# Designing an antibody Fv against a ThiS family protein

This site asks a binder to cover nonpolar side chains while also accommodating charged groups and exposed loop backbone. The target is a ThiS family protein from Hydrocarboniphaga. All structures are computed, and whether an edit strengthens, weakens or preserves binding is likewise judged by calculation, not measurement.

Target: MESMNTITIRFWGITARLAGAEQRVLQLSAGARVADAVEHLRLDATLSGELPRCAYAVGDDMVGLDHPLADGDELSVLPPVSGG

Starting Fv: VH: DVQLQESGPSLVKPSQTLSLTCSVTGDSITSDDWSWIRKFPGNRLEYMGYVNYLGMIFYNPSLKSRISITRDTSKNQYYLDLNSVTTEDTATYYCANGSRDYWGQGTLVTVSA VL: DIVLTQSPATLSVTPGNSVSLSCRASQSIDEFLHWYQQKSHESPRLLIKYASELESGIPSRFRGRGRGTRFRLSINSVETEDFGMYFCQQSYDLPPTFGGGTKLEIK

Here is the predicted structure of the unmutated complex.
């Protein structure tokens, strides 16, 4: 049985509307990084246009695309905040 | 309009903590991300860190053991603490919003004995 | 960290002429490159976001182009208020980083 990590994706702002949910669960191989989760999300045509400008967080920490993901991590997808 | 204003000491001694306040008017700090950026002598800019609208934090790894960014939503202020400063921390410190279309006017902090 | 290299370090121009400033990234940053102007004794001012999107209130003589590792900021018909420092900044990955700047000065 291959080793898989369960990652919870939290959607904020417009990404929640585009996803049709506040969260999704992904199964990713051990050693996966934020970039791998984002690649899975790009398969959703409704999200793919917004994802390039999003920021990402694991728990309360903002992270880059090369940040490793561990089993049980919560990855937030954060669209840019526009000023007034 | 959004306005940002840095305040704090202009002179800090080595090994002490540099503490700065950014006062924000014209918008709630819960509506945006808020950054600290510094400019060294010689025109080098460094992105120090930010707090996002949900209270999530980024710290530049070069500063991670020394930096703290917090906010007080009731005062509409956010703060920089940089501990264990050296003369290498002498710079002009700016606060800015997440999209960086609003900046404070900057405050020069000199670290000297 | 992603390194941004700006060239030239100094660019002298007579008002009315056009210039182009370069920013090169150490790896692909797609379109996540932003340009700032900073005049003496002022805070940085955002000019261009996402390589080519002109910020509200910025004159149309400013134009950004590029994708990947090579980016340019063009100023058509330089005006006297355009002299100062110009910085590029990437938002592709953390930490955000800035280029070393180009000084635009009067010839």

Numbering is sequential along each chain. Binder residues are marked VH or VL, and unmarked residues belong to the target. Each candidate is made from, and compared with, the best design so far, called the baseline.

## CDR-H3 and the VL loops

The first candidate changes VH arginine 100 to asparagine, at a CDR-H3 position with no stable target contact. The predicted effect on binding is neutral, and the baseline stands. Asparagine also makes no lasting contact, which probably explains the indifference.

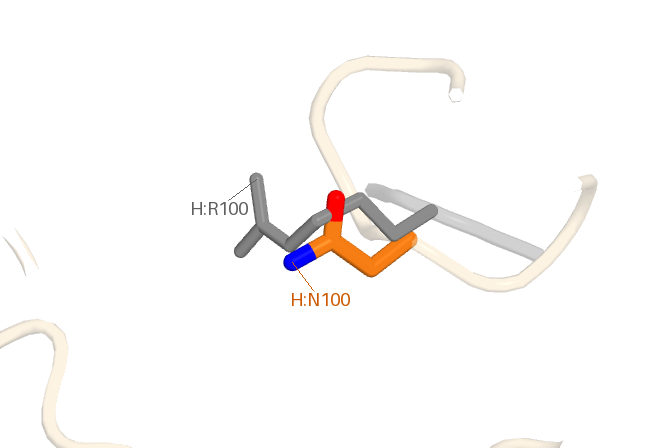
VH arginine 100 to asparagine, with no target residue near enough to draw; close-ups show old side chains in gray, new ones in orange and target residues in blue. These views use one predicted model apiece and draw its polar contacts as dashes; a bond that most other predictions lack is treated as absent in the text.

VL leucine 94 to phenylalanine alters a CDR-L3 residue lying against Met62, Val63 and Gly64. The edit severely impairs predicted binding and is dropped. No reliable bound arrangement emerges, perhaps because the rigid ring cannot fit where leucine sits.

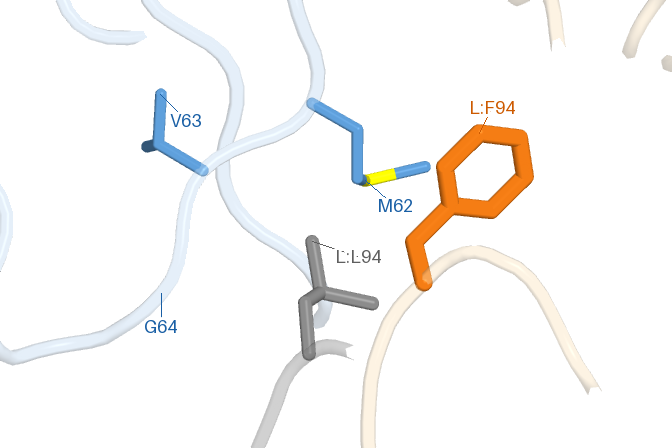
VL leucine 94 to phenylalanine, with Met62, Val63 and Gly64.

VL phenylalanine 32 to alanine removes a CDR-L1 ring resting on helical Pro52 and Arg53. It produces a large predicted gain and becomes the baseline. Alanine only grazes Pro52, but VL Asp30 now meets that proline, while VL Asp93 settles against Leu65 and escapes the like charge of Asp66. Removing bulk seems to let neighboring residues seat better.

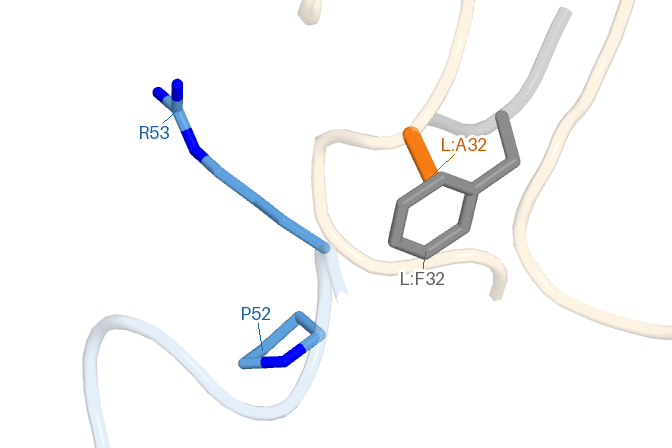
VL phenylalanine 32 to alanine, with Pro52 and Arg53.

## Around Met62 and Arg53

The next candidate pairs VH tyrosine 50 to tryptophan with VL glutamate 31 to aspartate. The CDR-H2 tyrosine touches Met62, and the glutamate has no stable contact in this baseline. The pair appears to boost predicted binding and is carried forward. Tryptophan reaches Ala55 as well as Met62, aspartate forms a salt bridge with Arg53, and VH Met56 shifts from Met62 to Leu78. Added nonpolar contact, charge pairing or both could be responsible.

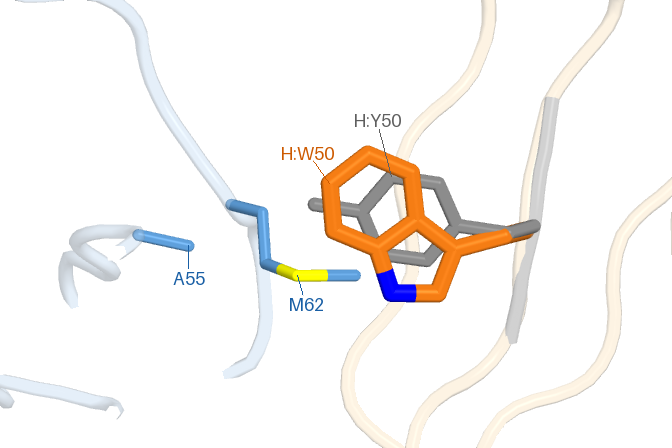
VH tyrosine 50 to tryptophan, with Ala55 and Met62.

VL tyrosine 50 to glycine deletes a CDR-L2 ring lying along Arg53. Computationally, this candidate binds far less favorably than the baseline and is discarded. Glycine makes no lasting contact, the salt bridges from VL Asp31 and VL Glu53 disappear, and VH Trp50 leaves Ala55. The ring plausibly holds the arginine in place for its acidic partners.

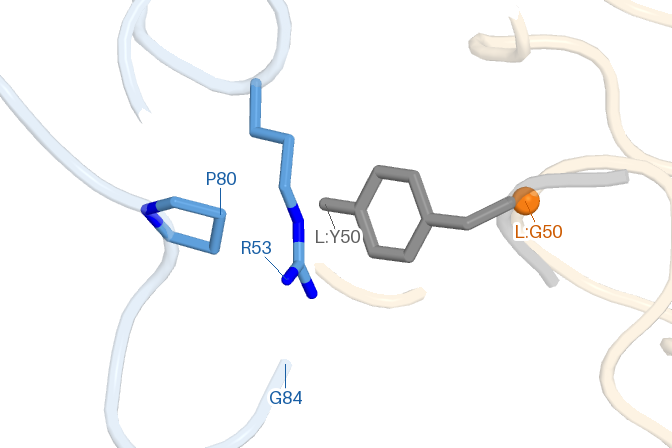
VL tyrosine 50 to glycine, with Arg53, Pro80 and Gly84.

VH isoleucine 57 to valine, VL aspartate 31 to threonine and VL leucine 94 to valine come together. The original residues respectively form backbone hydrogen bonds with Asp60 and Met62, pair with Arg53, and cover Met62 through Gly64. The variant is expected to lose affinity and is not kept. The backbone bonds survive, but neutral threonine gives up the salt bridge, and the shorter VL Val94 only brushes Val63 and Gly64. Either loss could contribute.

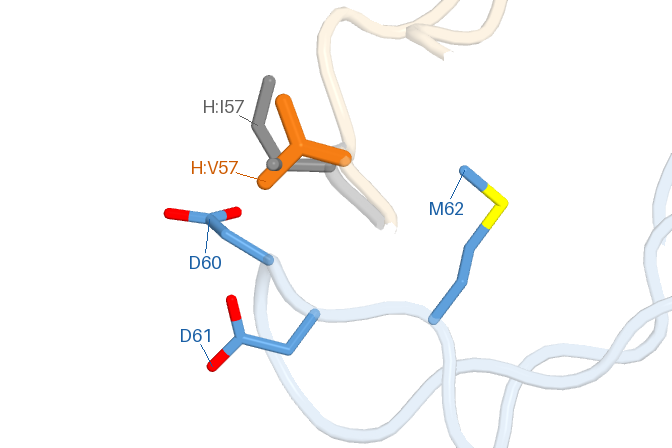
VH isoleucine 57 to valine, with Asp60, Asp61 and Met62.

## CDR-H1 and the Pro52 side

VH serine 31 to leucine changes a CDR-H1 residue that skims Val81. The computed call is neutral, leaving the baseline unchanged. Leucine makes equally marginal contact, so its extra nonpolar surface apparently goes unused.

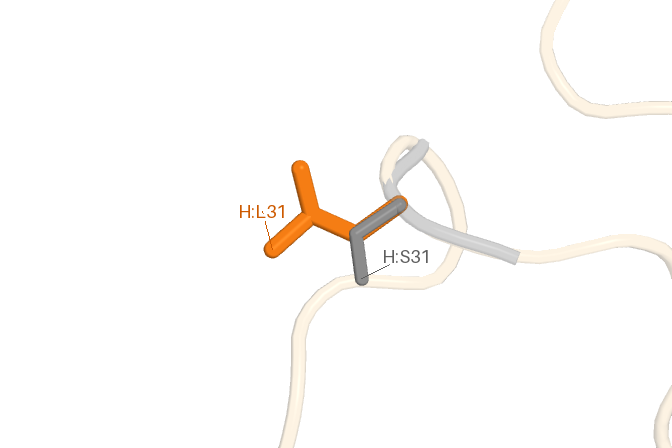
VH serine 31 to leucine, with no target residue near enough to draw.

Another candidate combines VH aspartate 32 to threonine, VH isoleucine 57 to threonine and VL tyrosine 92 to methionine. The aspartate grazes Val81, the isoleucine bonds to target backbone, and the tyrosine spans Pro52 and Leu65. The combination greatly impairs predicted binding and is set aside. The threonines preserve their predecessors' contacts, whereas methionine misses Leu65 and VH Trp50 loses Ala55. The missing ring is a plausible cause, though it is not isolated.

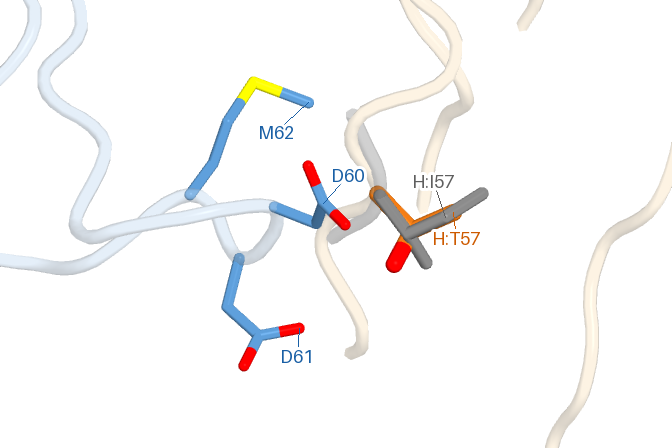
VH isoleucine 57 to threonine, with Asp60, Asp61 and Met62.

VL alanine 32 to methionine and VL glutamate 53 to tyrosine replace a light touch on Pro52 and a salt bridge to Arg53. Introduced into the baseline, they produce a large predicted loss and are rejected. Methionine contacts Pro52 and Arg53, as phenylalanine did, while VL Asp30 and VL Tyr92 lose Pro52. The new tyrosine only brushes Arg53. Renewed crowding and lost charge pairing are both credible explanations.

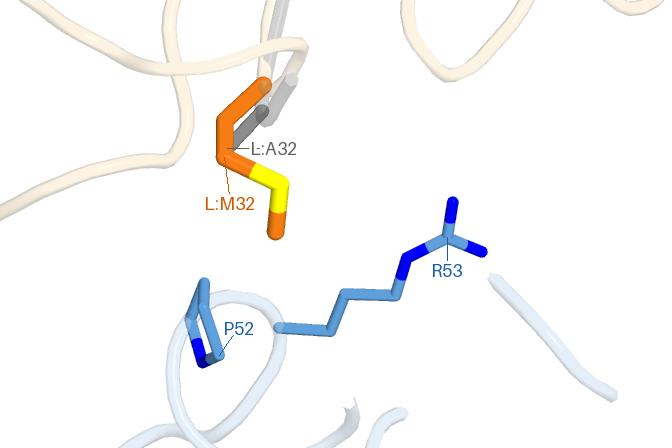
VL alanine 32 to methionine, with Pro52 and Arg53.

## CDR-L3, CDR-H2 and the loop from Asp60 to Leu65

VL aspartate 93 to serine shortens a residue that touches Leu65 and hydrogen-bonds to its backbone. The edit appears to compromise modelled binding severely, so aspartate stays. Serine holds no stable contact, and VL Tyr92 leaves Pro52. A new hydrogen bond from VH Asp32 to Ser82 does not compensate, suggesting that the Leu65 bond anchors CDR-L3.

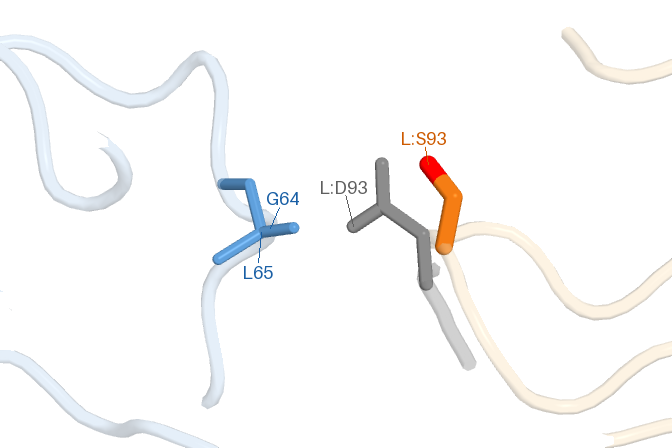
VL aspartate 93 to serine, with Gly64 and Leu65.

VL tyrosine 92 to tryptophan and VL leucine 94 to proline alter the residues spanning Pro52 and Leu65 and covering Met62 through Gly64. Computationally, this candidate compares very unfavorably with the baseline and is dropped. Tryptophan keeps the tyrosine's partners, but proline reaches only Gly64. Lost coverage and a constrained backbone make proline the likelier cause, although tryptophan may contribute.

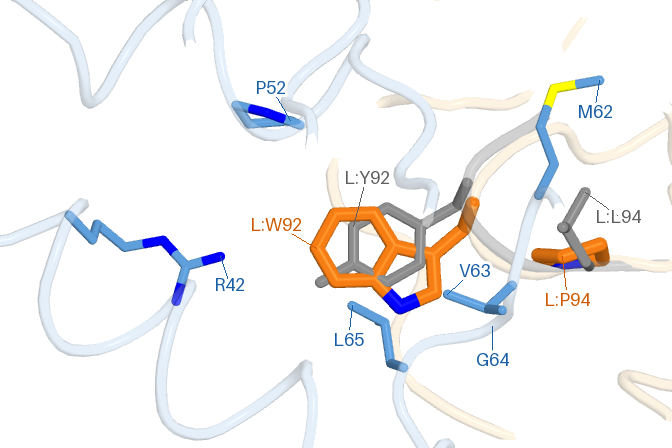
VL tyrosine 92 to tryptophan and leucine 94 to proline, with Arg42, Pro52, Met62, Val63, Gly64 and Leu65.

VH aspartate 33 to valine, VH methionine 56 to leucine and VL aspartate 30 to isoleucine follow. The first of these residues contacts Val81, the second Ala57, Asp60 and Leu78, and the third Pro52. The variant is expected to lose much affinity and is not adopted. Valine merely grazes Pro80, isoleucine keeps Pro52, and leucine touches Asp60 and Met62 but misses Ala57 and Leu78. VH Tyr53 gains Pro79 and Ser82, yet the backbone bonds of VH Ile57 vanish. CDR-H2 seems to shift, for which no single edit can be blamed.

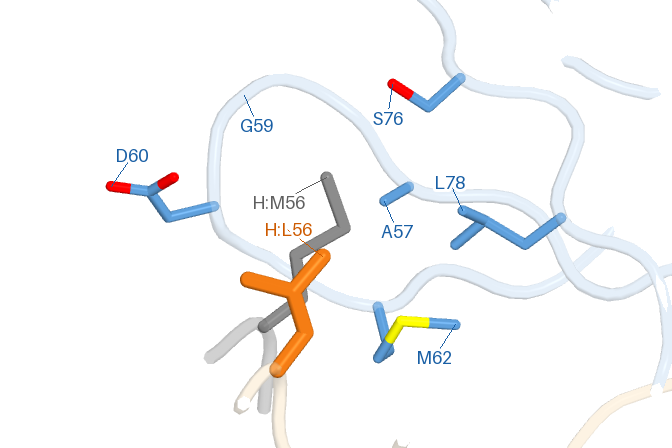
VH methionine 56 to leucine, with Ala57, Gly59, Asp60, Met62, Ser76 and Leu78.

VH serine 31 to threonine, VH isoleucine 57 to tryptophan and VL tyrosine 92 to arginine change the residues that respectively skim Val81, bond to target backbone, and span Pro52 and Leu65. The computed call is strongly unfavorable, and the baseline holds. The VH positions keep their contacts, while arginine reaches Pro52 but not Leu65. This echoes the methionine variant, though both candidates also replace VH Ile57, whose side chain may matter.

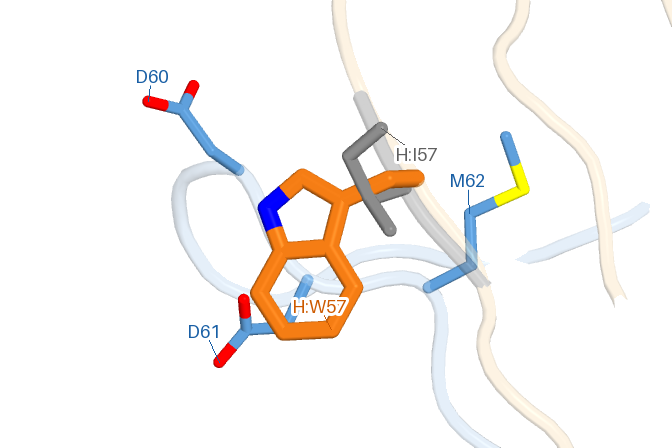
VH isoleucine 57 to tryptophan, with Asp60, Asp61 and Met62.

VL aspartate 93 to leucine revisits the hydrogen bond to Leu65. The edit sharply impairs predicted binding and is discarded. Leucine rests against Asp66 instead, and VL Asp30 and VL Tyr92 lose Pro52. Since serine also fares poorly, this position probably needs a hydrogen-bond acceptor with sufficient reach.

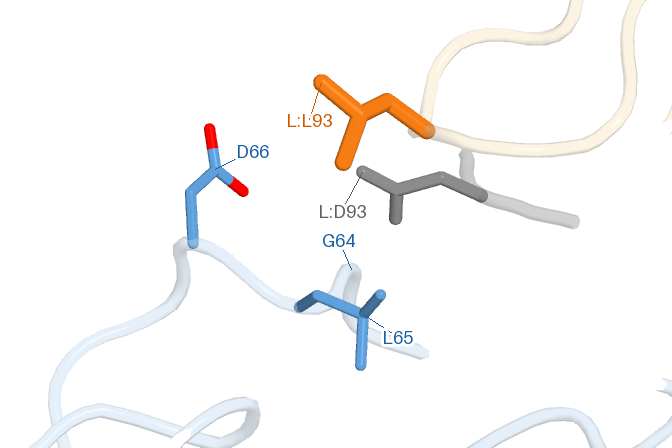
VL aspartate 93 to leucine, with Gly64, Leu65 and Asp66.

VL leucine 94 to isoleucine moves the branch point of the side chain covering Met62 through Gly64. It produces a predicted loss, so leucine remains. Isoleucine keeps Val63 and Gly64 but misses Met62, as valine and proline do. Shape seems to matter here beyond hydrophobicity.

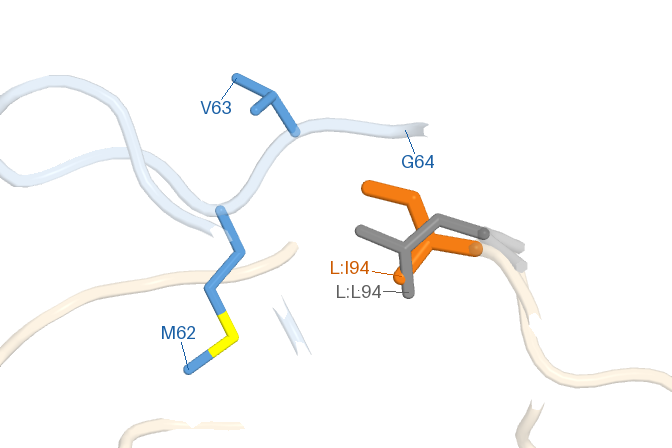
VL leucine 94 to isoleucine, with Met62, Val63 and Gly64.

## CDR-H2, CDR-H3 and CDR-L1

VH tryptophan 50 to glutamine, VH aspartate 101 to glycine and VL aspartate 30 to serine are combined. The tryptophan touches Ala55 and Met62, the VH aspartate has no stable contact, and the VL aspartate meets Pro52. The set appears to boost predicted binding and becomes the baseline. Glutamine retains only Met62, serine keeps Pro52, and glycine makes no lasting contact. Elsewhere, VH Ser99 gains Val81, VH Arg100 gains Gly83, and VL Tyr50 gains Pro80. Less bulk or a more flexible CDR-H3 may admit the target's C-terminal tail, but the edits cannot be credited separately.

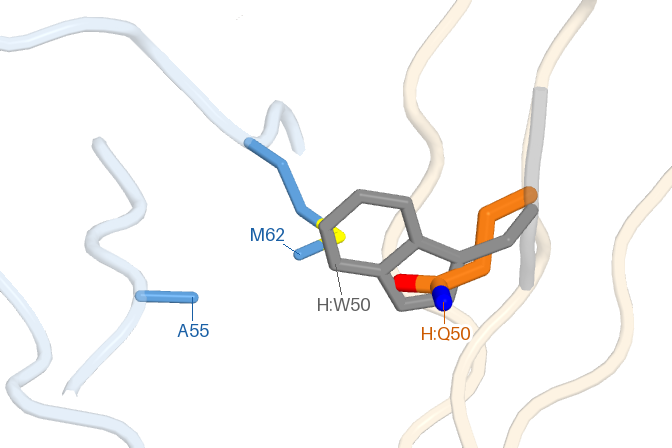
VH tryptophan 50 to glutamine, with Ala55 and Met62.

## What the target asks of a binder

This last candidate is the best overall, with a confidently modelled interface and far better predicted binding than the start. It differs by VH Gln50 and Gly101 and VL Ser30, Asp31 and Ala32.

Final Fv: VH: DVQLQESGPSLVKPSQTLSLTCSVTGDSITSDDWSWIRKFPGNRLEYMGQVNYLGMIFYNPSLKSRISITRDTSKNQYYLDLNSVTTEDTATYYCANGSRGYWGQGTLVTVSA VL: DIVLTQSPATLSVTPGNSVSLSCRASQSISDALHWYQQKSHESPRLLIKYASELESGIPSRFRGRGRGTRFRLSINSVETEDFGMYFCQQSYDLPPTFGGGTKLEIK

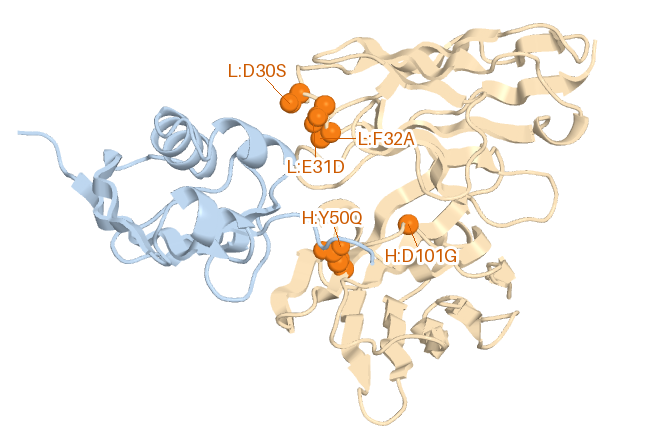
The final complex, with the target pale blue, the binder pale orange and side chains that differ from the start as orange spheres.

Around Pro52 and Arg53, the predictions favor a small residue at VL 32 and the ring of VL Tyr50, accompanied by acids at VL 31 and 53. In CDR-L3 they favor aspartate at VL 93 for the Leu65 backbone and leucine at VL 94 for Met62 through Gly64. Less firmly, they favor tyrosine at VL 92.

The better models preserve the backbone bonds from VH 57 to Asp60 and Met62, with VH Met56 reaching Ala57 and Leu78. VH 50 need not be aromatic, and its Ala55 contact appears dispensable. VH Phe58, Leu54 and Tyr53 provide nonpolar contact with Met62, Trp12 and Val81 respectively, though their importance is untested.

The predictions argue against bulk at VL 32, stripping Arg53 of its partners, losing the Leu65 hydrogen bond, and replacing VL Leu94 even with a close relative.